# Nanobody mutations against a bacterial HNH nuclease domain-containing protein

The starting design was a 125-residue nanobody (VHH) that sat against a helical face of the target, a bacterial HNH nuclease domain-containing protein, and reached into the neighbouring loops.

Target: MAHQVNRTLLNEPFDQLIVLYVWSKATIIPKHDQNEIRKDRCGAWIKFADYGNVNSEYGWEIDHEKPVAKGGTDDLKNLQPLHWRNNRGKGDNWPDWTCSYKSSK

Starting nanobody: QVQLQESGGGLVQAGGSLRLSCAASGRTISDYTMGWFRQAPGKEREFVATILPDGDEIYYTDSVKGRFTISRDNAKNTVYLQMNSLKPDDTAVYYCAALNVDEPTSSGGRNETYWGQGTQVTVSS

Folding the sequences together gives this model.
Amino acid sequence: MAHQVNRTLLNEPFDQLIVLYVWSKATIIPKHDQNEIRKDRCGAWIKFADYGNVNSEYGWEIDHEKPVAKGGTDDLKNLQPLHWRNNRGKGDNWPDWTCSYKSSK
Amino acid sequence: QVQLQESGGGLVQAGGSLRLSCAASGRTISDYTMGWFRQAPGKEREFVATILPDGDEIYYTDSVKGRFTISRDNAKNTVYLQMNSLKPDDTAVYYCAALNVDEPTSSGGRNETYWGQGTQVTVSS
């Protein structure tokens, strides 16, 4: 079965502690509450509460930097927070991929 | 492997306070993300609070914000949950949890969350 987005190697939801740890890797936005809103590596704003919500303009997911399809694992070093639009644009592209979305505000 | 022992639970009246402790052994918790979860009868275990290894990142579930405070004392290898303004809805078994952020999974294994045995908190009206 093909690996699904925002899932572990075994296609299970990530444990809550892993979600919180991966969130901590997102870029802090000066003068904003780092527990509520941050940026992914592409400059897209993401909200902690919108984890896994593809109906939110601030929705985000846990991405395997090296994709599972290419042998990537659930090592915490291989997990990154991406806005869901950037996760879709990345797909299984690695190591070369291009950001698809950046918040304009 | 880390072992976790919670303490400090009990019976308290609404509006009261309790301080939970989670003593860790077997491993130093300085490299662990530590958290508190709770499970009320007939409900799934839910997230309450977490503190990252360096202590500068703390998260709370919305229902406890402003009332509960998580802290860690790495010298005592212990994590605390100060619970103020307790409500009957806070009644649950409270579990300490630990995630080692440096543990590799290169063999395709899972990240392992370690759990304590829990301590009962009962809030009466």

Numbering is sequential along each chain, not by an antibody scheme. No experiments stand behind these structures or binding outcomes; all were computed.

Binder Thr33, Phe37, Phe47, Thr50 and Leu99 covered target Gln16, Leu17, Ile18 and Leu20. In CDR2, Tyr59 lay against target Trp23 and Asn35, and Glu57 paired with target Arg38. CDR3 reached target Tyr21 and the Asp74–Leu76 stretch, while its Arg110 paired with target Glu12.

Each step mutated the reference, the best design up to then, and was compared with it. Mutations are always in the binder.

## 1. Gly35Arg/Tyr59Val/Leu99Val/Val101Thr

Introduced into this binder, Gly35Arg/Tyr59Val/Leu99Val/Val101Thr was a large predicted setback for binding. No reliable pose emerged. The set put a bulky charge beside target Leu17, shrank Tyr59 and Leu99, and added polarity facing target Tyr21 and Leu76; any of these could have hurt.

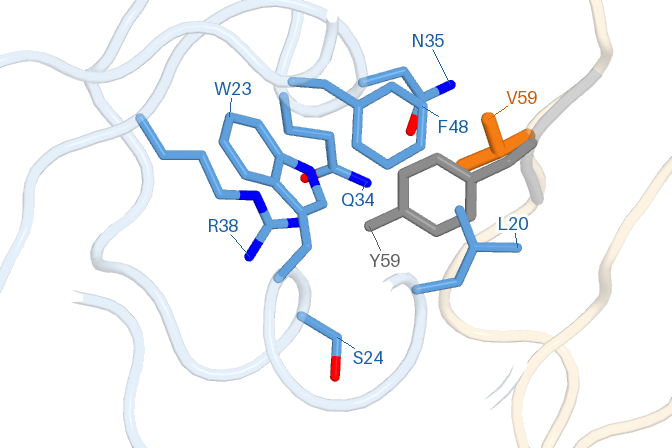
Tyr59Val overlaid on the earlier pose near target Trp23 and Asn35, with the old side chain gray, the new one orange and target residues blue. These views use one predicted model apiece and draw its polar contacts as dashes; a bond that most other predictions lack is treated as absent in the text.

## 2. Thr105Leu/Asn111His

The Thr105Leu/Asn111His variant was predicted to bind about as strongly as the reference. In CDR3, Leu105 traded threonine's hydrogen bonds with target Asp75 for packing on Asp74 and Asp75. His111 added a hydrogen bond to the target's Leu76 backbone, but binder Leu99 left that residue. Gains and losses may have cancelled.

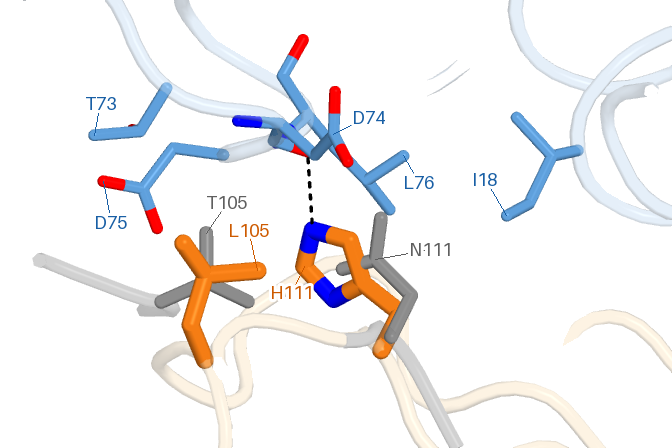
Asn111His and Thr105Leu beside target Asp74, Asp75 and Leu76.

## 3. Tyr59Trp

Where Tyr59Trp was made, predicted affinity was roughly preserved. The larger ring stayed on target Trp23 and Asn35 and also reached Leu20, suggesting room for either aromatic residue.

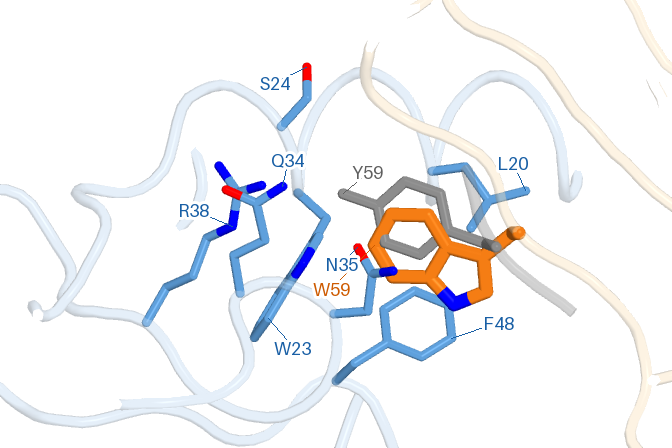
Tyr59Trp with target Leu20, Trp23 and Asn35.

## 4. Ala97Pro/Ser106Arg

What Ala97Pro/Ser106Arg produced was much weaker predicted binding, with no dependable pose. Ala97 had grazed target Leu17, and Ser106 had made no lasting contact. Proline may have distorted the base of CDR3, though it was not tested alone.

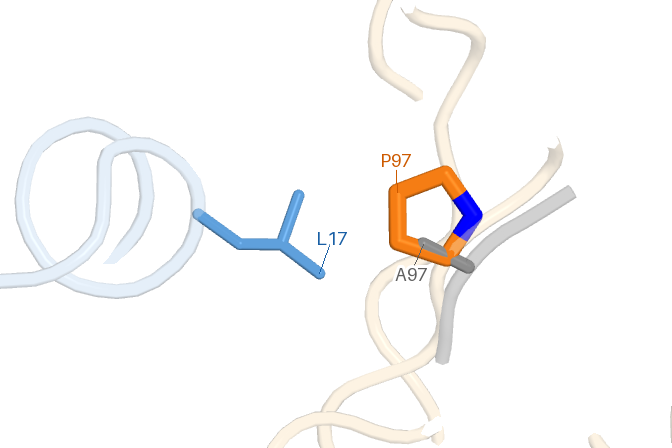
Ala97Pro near target Leu17.

## 5. Glu57Ile

Glu57Ile was an essentially neutral change for predicted binding. Isoleucine gave up the salt bridge with target Arg38 and only brushed Ser24, so that charge pair apparently contributed little. The starting design remained the reference.

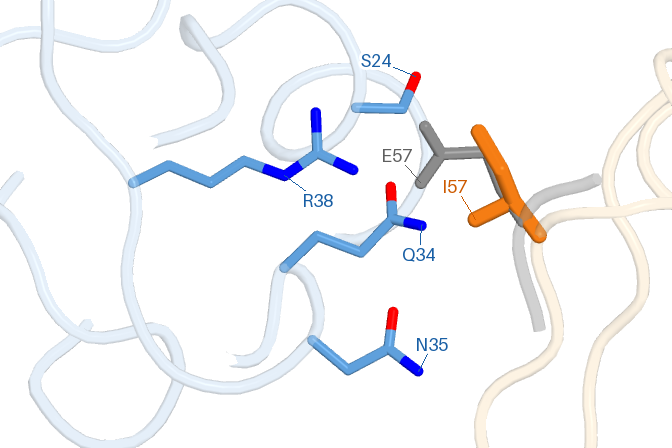
Glu57Ile with target Ser24 and Arg38.

## 6. Pro104Arg/Asn111Val

The Pro104Arg/Asn111Val variant was predicted to bind more strongly and became the reference. The contacts did not explain why. Pro104 had grazed target Asp75, whereas Arg104 had no stable partner. Val111 packed on target Asp74 without asparagine's hydrogen bond, and binder Arg110 lost its salt bridge.

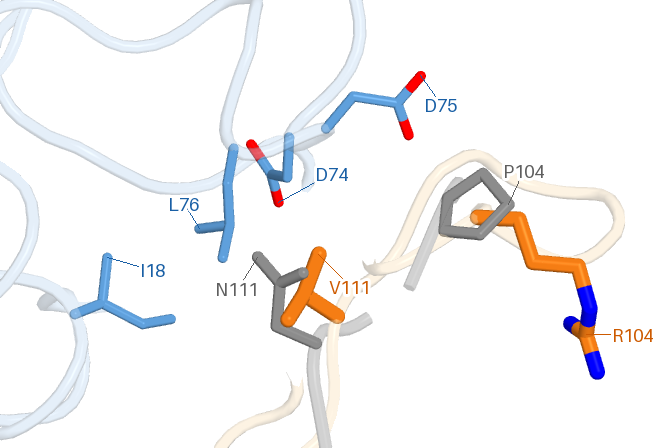
Asn111Val and Pro104Arg with target Ile18, Asp74, Asp75 and Leu76.

## 7. Thr105Leu

With Thr105Leu made alone, predicted affinity climbed, and the mutation was kept. Threonine had hydrogen-bonded to target Asp75. Leucine made no persistent contact, but binder Ser106 now bonded to that aspartate, so the benefit may have come from a rearranged loop.

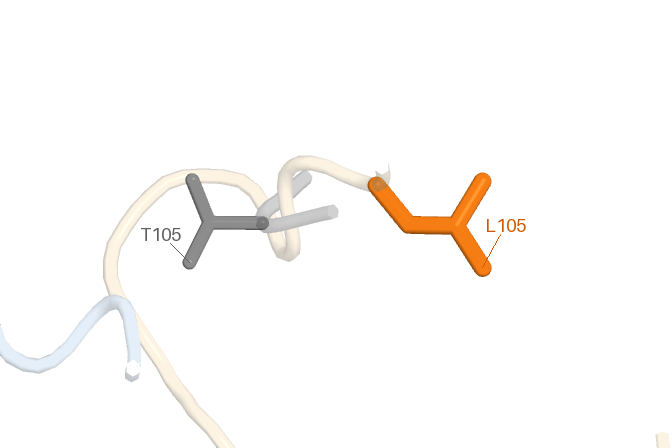
Thr105Leu, with the old binder overlaid on the new pose and no target residue close enough to draw.

## 8. Thr33Met/Ser107Tyr/Val111His/Thr113Ile

Thr33Met/Ser107Tyr/Val111His/Thr113Ile produced tighter predicted binding, and all four were carried forward. In CDR1, threonine had only skimmed target Leu17 and Tyr21; the longer methionine packed on both and on Leu20, a plausible fit for this hydrophobic patch.

In CDR3, Tyr107 kept a backbone hydrogen bond to target Asp75 and exchanged serine's side-chain bond for packing on Leu76. His111 added a hydrogen bond to the target's Asp74 backbone, while Ile113 replaced one to target Asp15 with packing. Binder Arg110 regained its salt bridge. No single mutation could be credited.

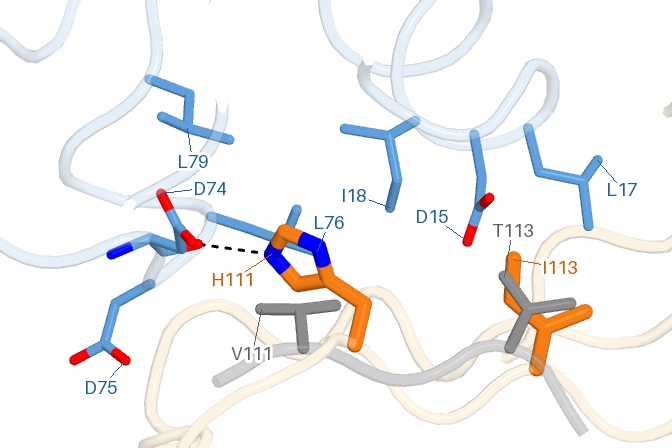
Val111His and Thr113Ile with target Asp15, Leu17, Ile18, Asp74 and Leu76.

## 9. Asp102Glu

Introduced into this binder, Asp102Glu was a predicted improvement and gave the new reference. Neither acid held a target contact, so the effect was probably indirect. Binder Leu99 gained target Leu76, and Leu105 settled on target Asp74 with a backbone hydrogen bond to Asp75. Meanwhile, binder Glu103 left target Tyr21 and Phe47 left target Gln16.

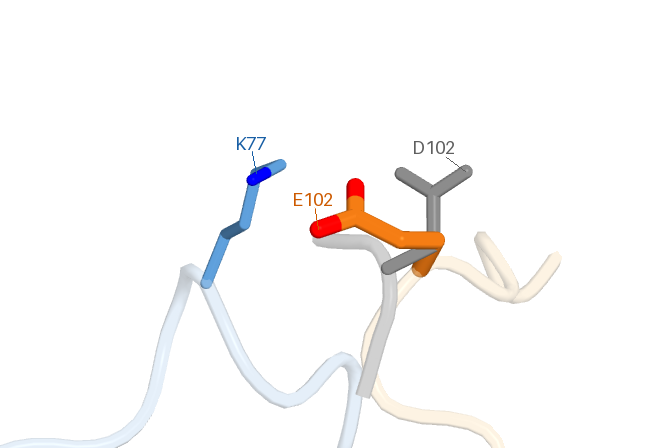
Asp102Glu near target Lys77.

## 10. Leu52Asp/Ile113Phe

The Leu52Asp/Ile113Phe variant was predicted to bind far less strongly. In CDR2, aspartate lost leucine's packing on target Ser24. Phe113 added target Ile18 to its Asp15 and Leu17 contacts, but binder Met33 came off Leu17. Either the new charge or the bulkier ring may have unsettled the packing.

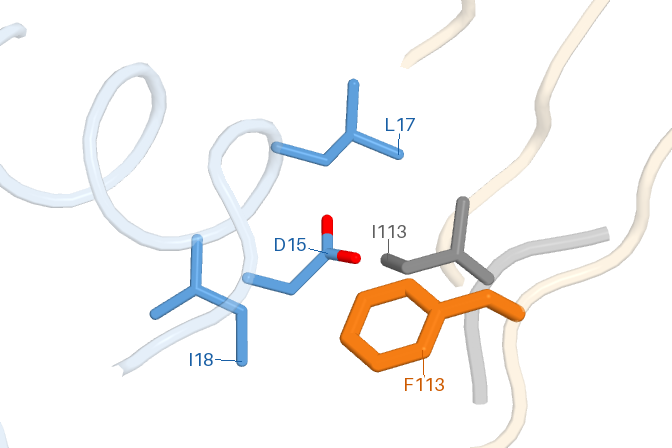
Ile113Phe with target Asp15, Leu17 and Ile18.

## 11. Arg104Gly

Where Arg104Gly was made, modelled affinity slipped. In the reference, arginine now packed on target Asp75 and Lys77 and formed a salt bridge with the aspartate. Glycine hardly reached Asp75, and binder Leu105 and His111 each lost a hydrogen bond. Arginine probably helped anchor CDR3 to this acidic loop.

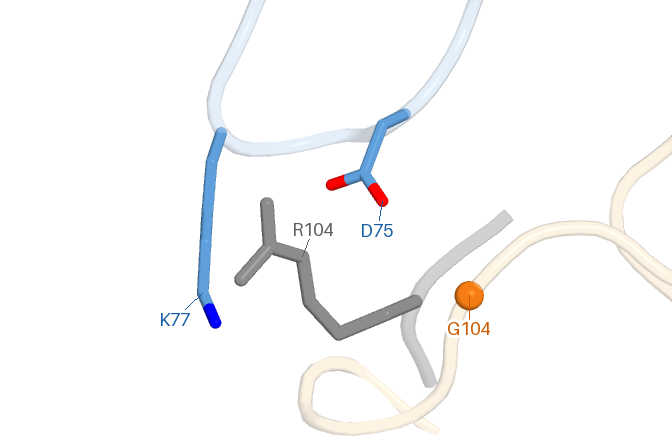
Arg104Gly with target Asp75 and Lys77.

## 12. Asn100Trp

What Asn100Trp produced was weaker predicted binding. Both side chains merely grazed target Leu76, but with tryptophan, binder Val101 lost its packing there and His111 its hydrogen bond. The added bulk may have shifted CDR3.

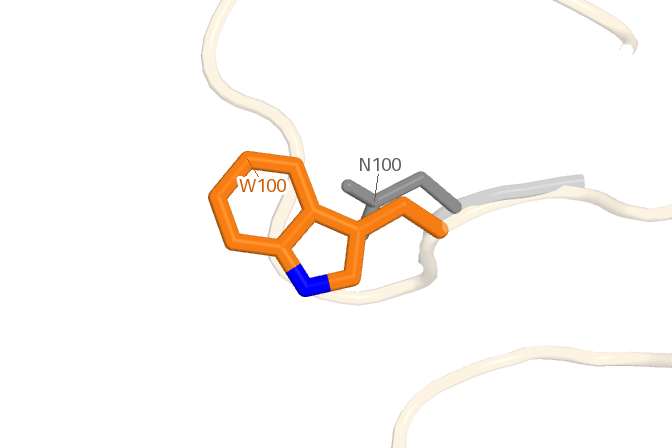
Asn100Trp, with no target residue close enough to draw.

## 13. Ile58Met/Tyr59Arg/Leu105Tyr/Ile113Val

Ile58Met/Tyr59Arg/Leu105Tyr/Ile113Val was a predicted setback for binding. Tyr59 had packed on target Trp23, Ser24 and Asn35 and hydrogen-bonded to Arg38; arginine kept only Asn35. Met58 lost a faint contact with that residue, and Tyr105 largely left the target's Asp74–Asp75 pair. Val113 retained isoleucine's contacts and added target Ile18. The losses at binder positions 59 and 105 were the likeliest causes.

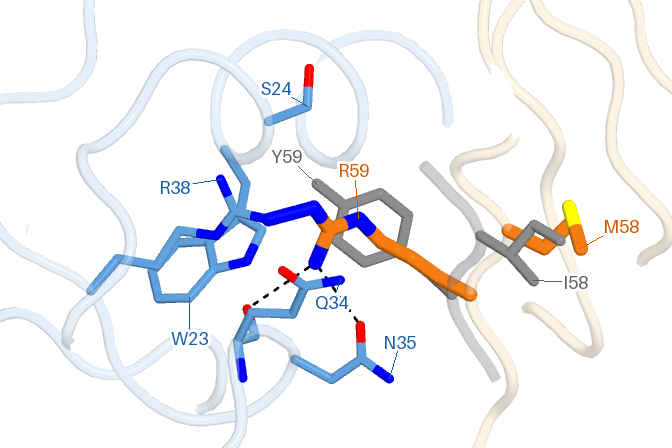
Tyr59Arg and Ile58Met with target Trp23, Ser24, Asn35 and Arg38.

## 14. Tyr59Arg/Leu99Val/Asn100Tyr/Val101Leu

The Tyr59Arg/Leu99Val/Asn100Tyr/Val101Leu variant was expected to bind much less strongly. Arg59 reached target Leu20 and Phe48 and bonded to the Asn35 backbone, but left Trp23, Ser24 and Arg38. The shorter Val99 lost target Ile18 and Leu76. Leu101 also lost Leu76, which Tyr100 scarcely touched. Uncovering these hydrophobic residues plausibly contributed to the drop.

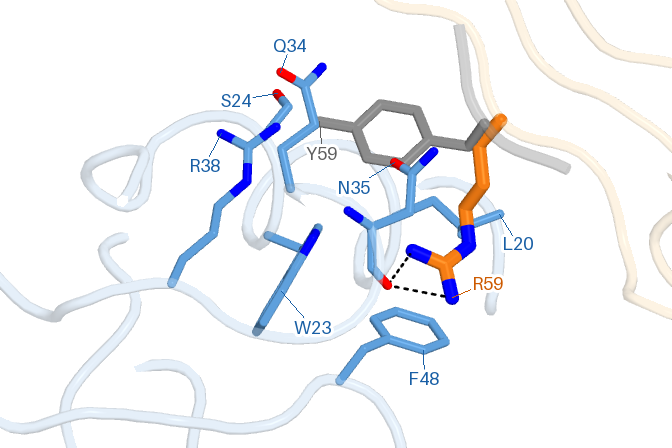
Tyr59Arg with target Leu20, Trp23, Asn35, Arg38 and Phe48.

## 15. Leu105Tyr

With Leu105Tyr made alone, computed affinity fell. Tyrosine only brushed target Thr73 and Asp75, losing leucine's packing and backbone hydrogen bond. Farther away, binder Tyr59 left target Trp23, Ser24 and Arg38, hinting that the ring shifted the whole pose.

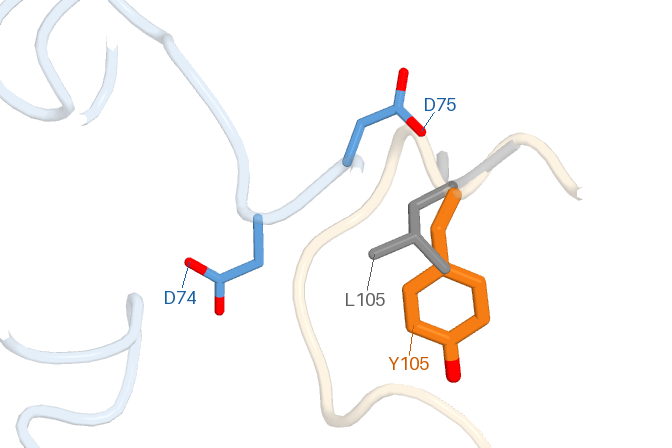
Leu105Tyr with target Asp74 and Asp75.

## 16. Leu105Gln

Leu105Gln produced weaker predicted binding. Glutamine kept leucine's contacts and added hydrogen bonds to the backbone of target Asp74 and Asp75, so the contacts did not account for the loss. The new bonds may not have repaid the cost of stripping water from the amide.

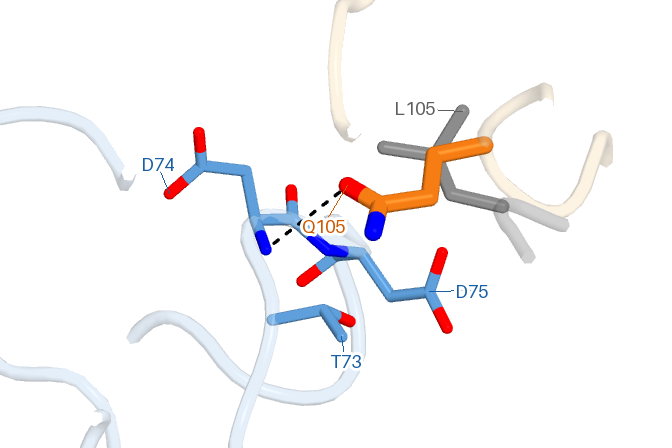
Leu105Gln with target Thr73, Asp74 and Asp75.

## 17. Thr28Ser/Asp56Arg

Introduced into this binder, Thr28Ser/Asp56Arg was about neutral for predicted binding and was not kept. Neither position, in CDR1 and CDR2 respectively, engaged the target before or after, which probably explained the tolerance of a charge reversal. Binder Ile58 gained a backbone hydrogen bond to target Asn35 without evident benefit.

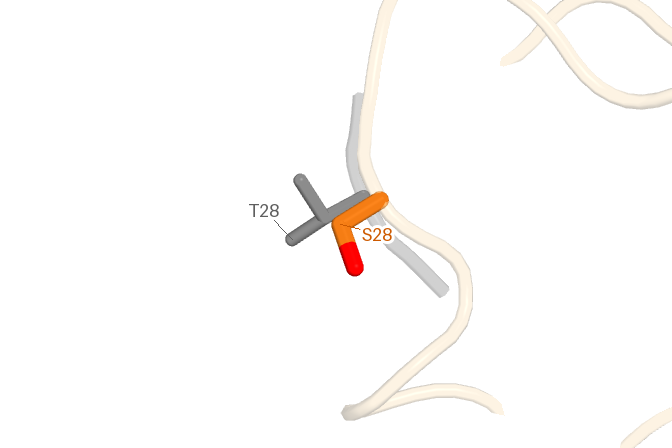
Thr28Ser, with no target residue close enough to draw.

## 18. Met33Ile

The Met33Ile variant was predicted to bind far less strongly. Isoleucine retained target Leu17 and Tyr21 but not Leu20, which binder Thr50 picked up. A shorter, branched side chain apparently filled this site poorly.

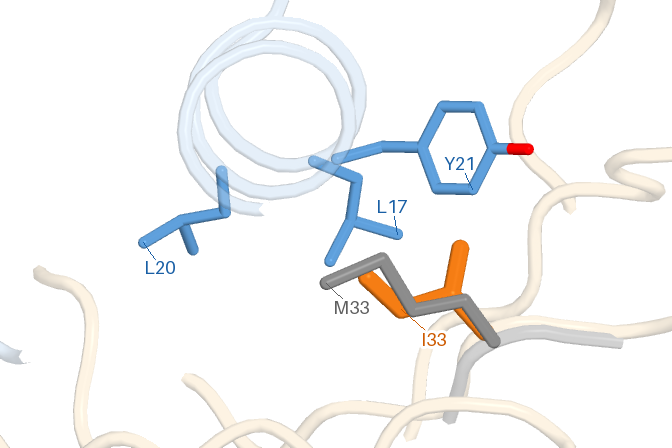
Met33Ile with target Leu17, Leu20 and Tyr21.

## 19. Met33Trp

Where Met33Trp was made, predicted affinity dropped sharply. Tryptophan kept all of methionine's partners and added target Ser24, so lost contacts were not the explanation. Together with step 18, this suggested that the site suited a slender, flexible chain better than a branched one or a rigid ring.

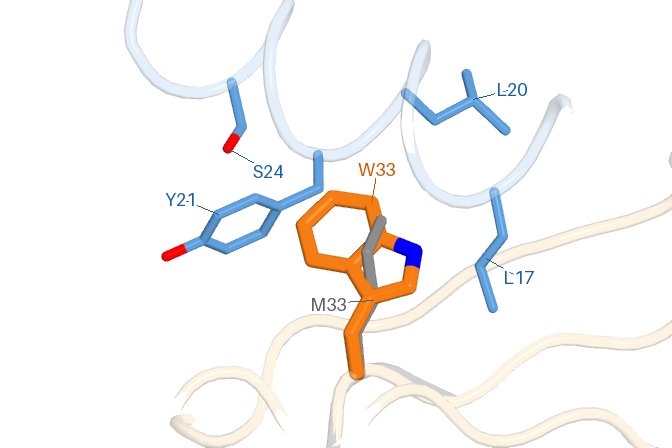
Met33Trp with target Leu17, Leu20, Tyr21 and Ser24.

## The final design and what the target favored

The best design came from step 9. It carried Thr33Met/Asp102Glu/Pro104Arg/Thr105Leu/Ser107Tyr/Asn111His/Thr113Ile and was predicted to bind far better than the start, with a confidently modelled interface.

Final nanobody: QVQLQESGGGLVQAGGSLRLSCAASGRTISDYMMGWFRQAPGKEREFVATILPDGDEIYYTDSVKGRFTISRDNAKNTVYLQMNSLKPDDTAVYYCAALNVEERLSYGGRHEIYWGQGTQVTVSS

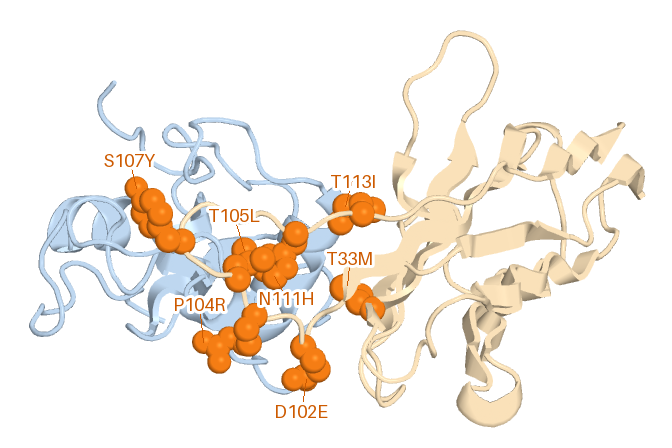
The final complex, with the target pale blue, the binder pale orange and side chains that differ from the start as orange spheres.

The predictions favored close hydrophobic cover of target Leu17, Ile18, Leu20, Tyr21 and Leu76. Binder Met33 had the clearest support, working alongside Phe37, Phe47, Leu99, Val101 and Ile113. Near target Trp23, an aromatic residue at binder position 59 served well, while the salt bridge from Glu57 appeared dispensable.

At the target's Asp74–Leu76 stretch, the predictions favored a positive charge from binder Arg104 and an aliphatic Leu105, with His111 bonding to the target backbone. Binder Glu102 was preferred over aspartate, apparently through loop shape.

Substitutions to avoid, by these predictions, were isoleucine or tryptophan at binder position 33, tryptophan at 100, glycine at 104, and tyrosine or glutamine at 105. Arg59, Val99, Pro97 and the Asp52/Phe113 pair were suspect, but were tested only in combinations. Extra bulk or hydrogen bonds alone did not reliably improve predicted binding.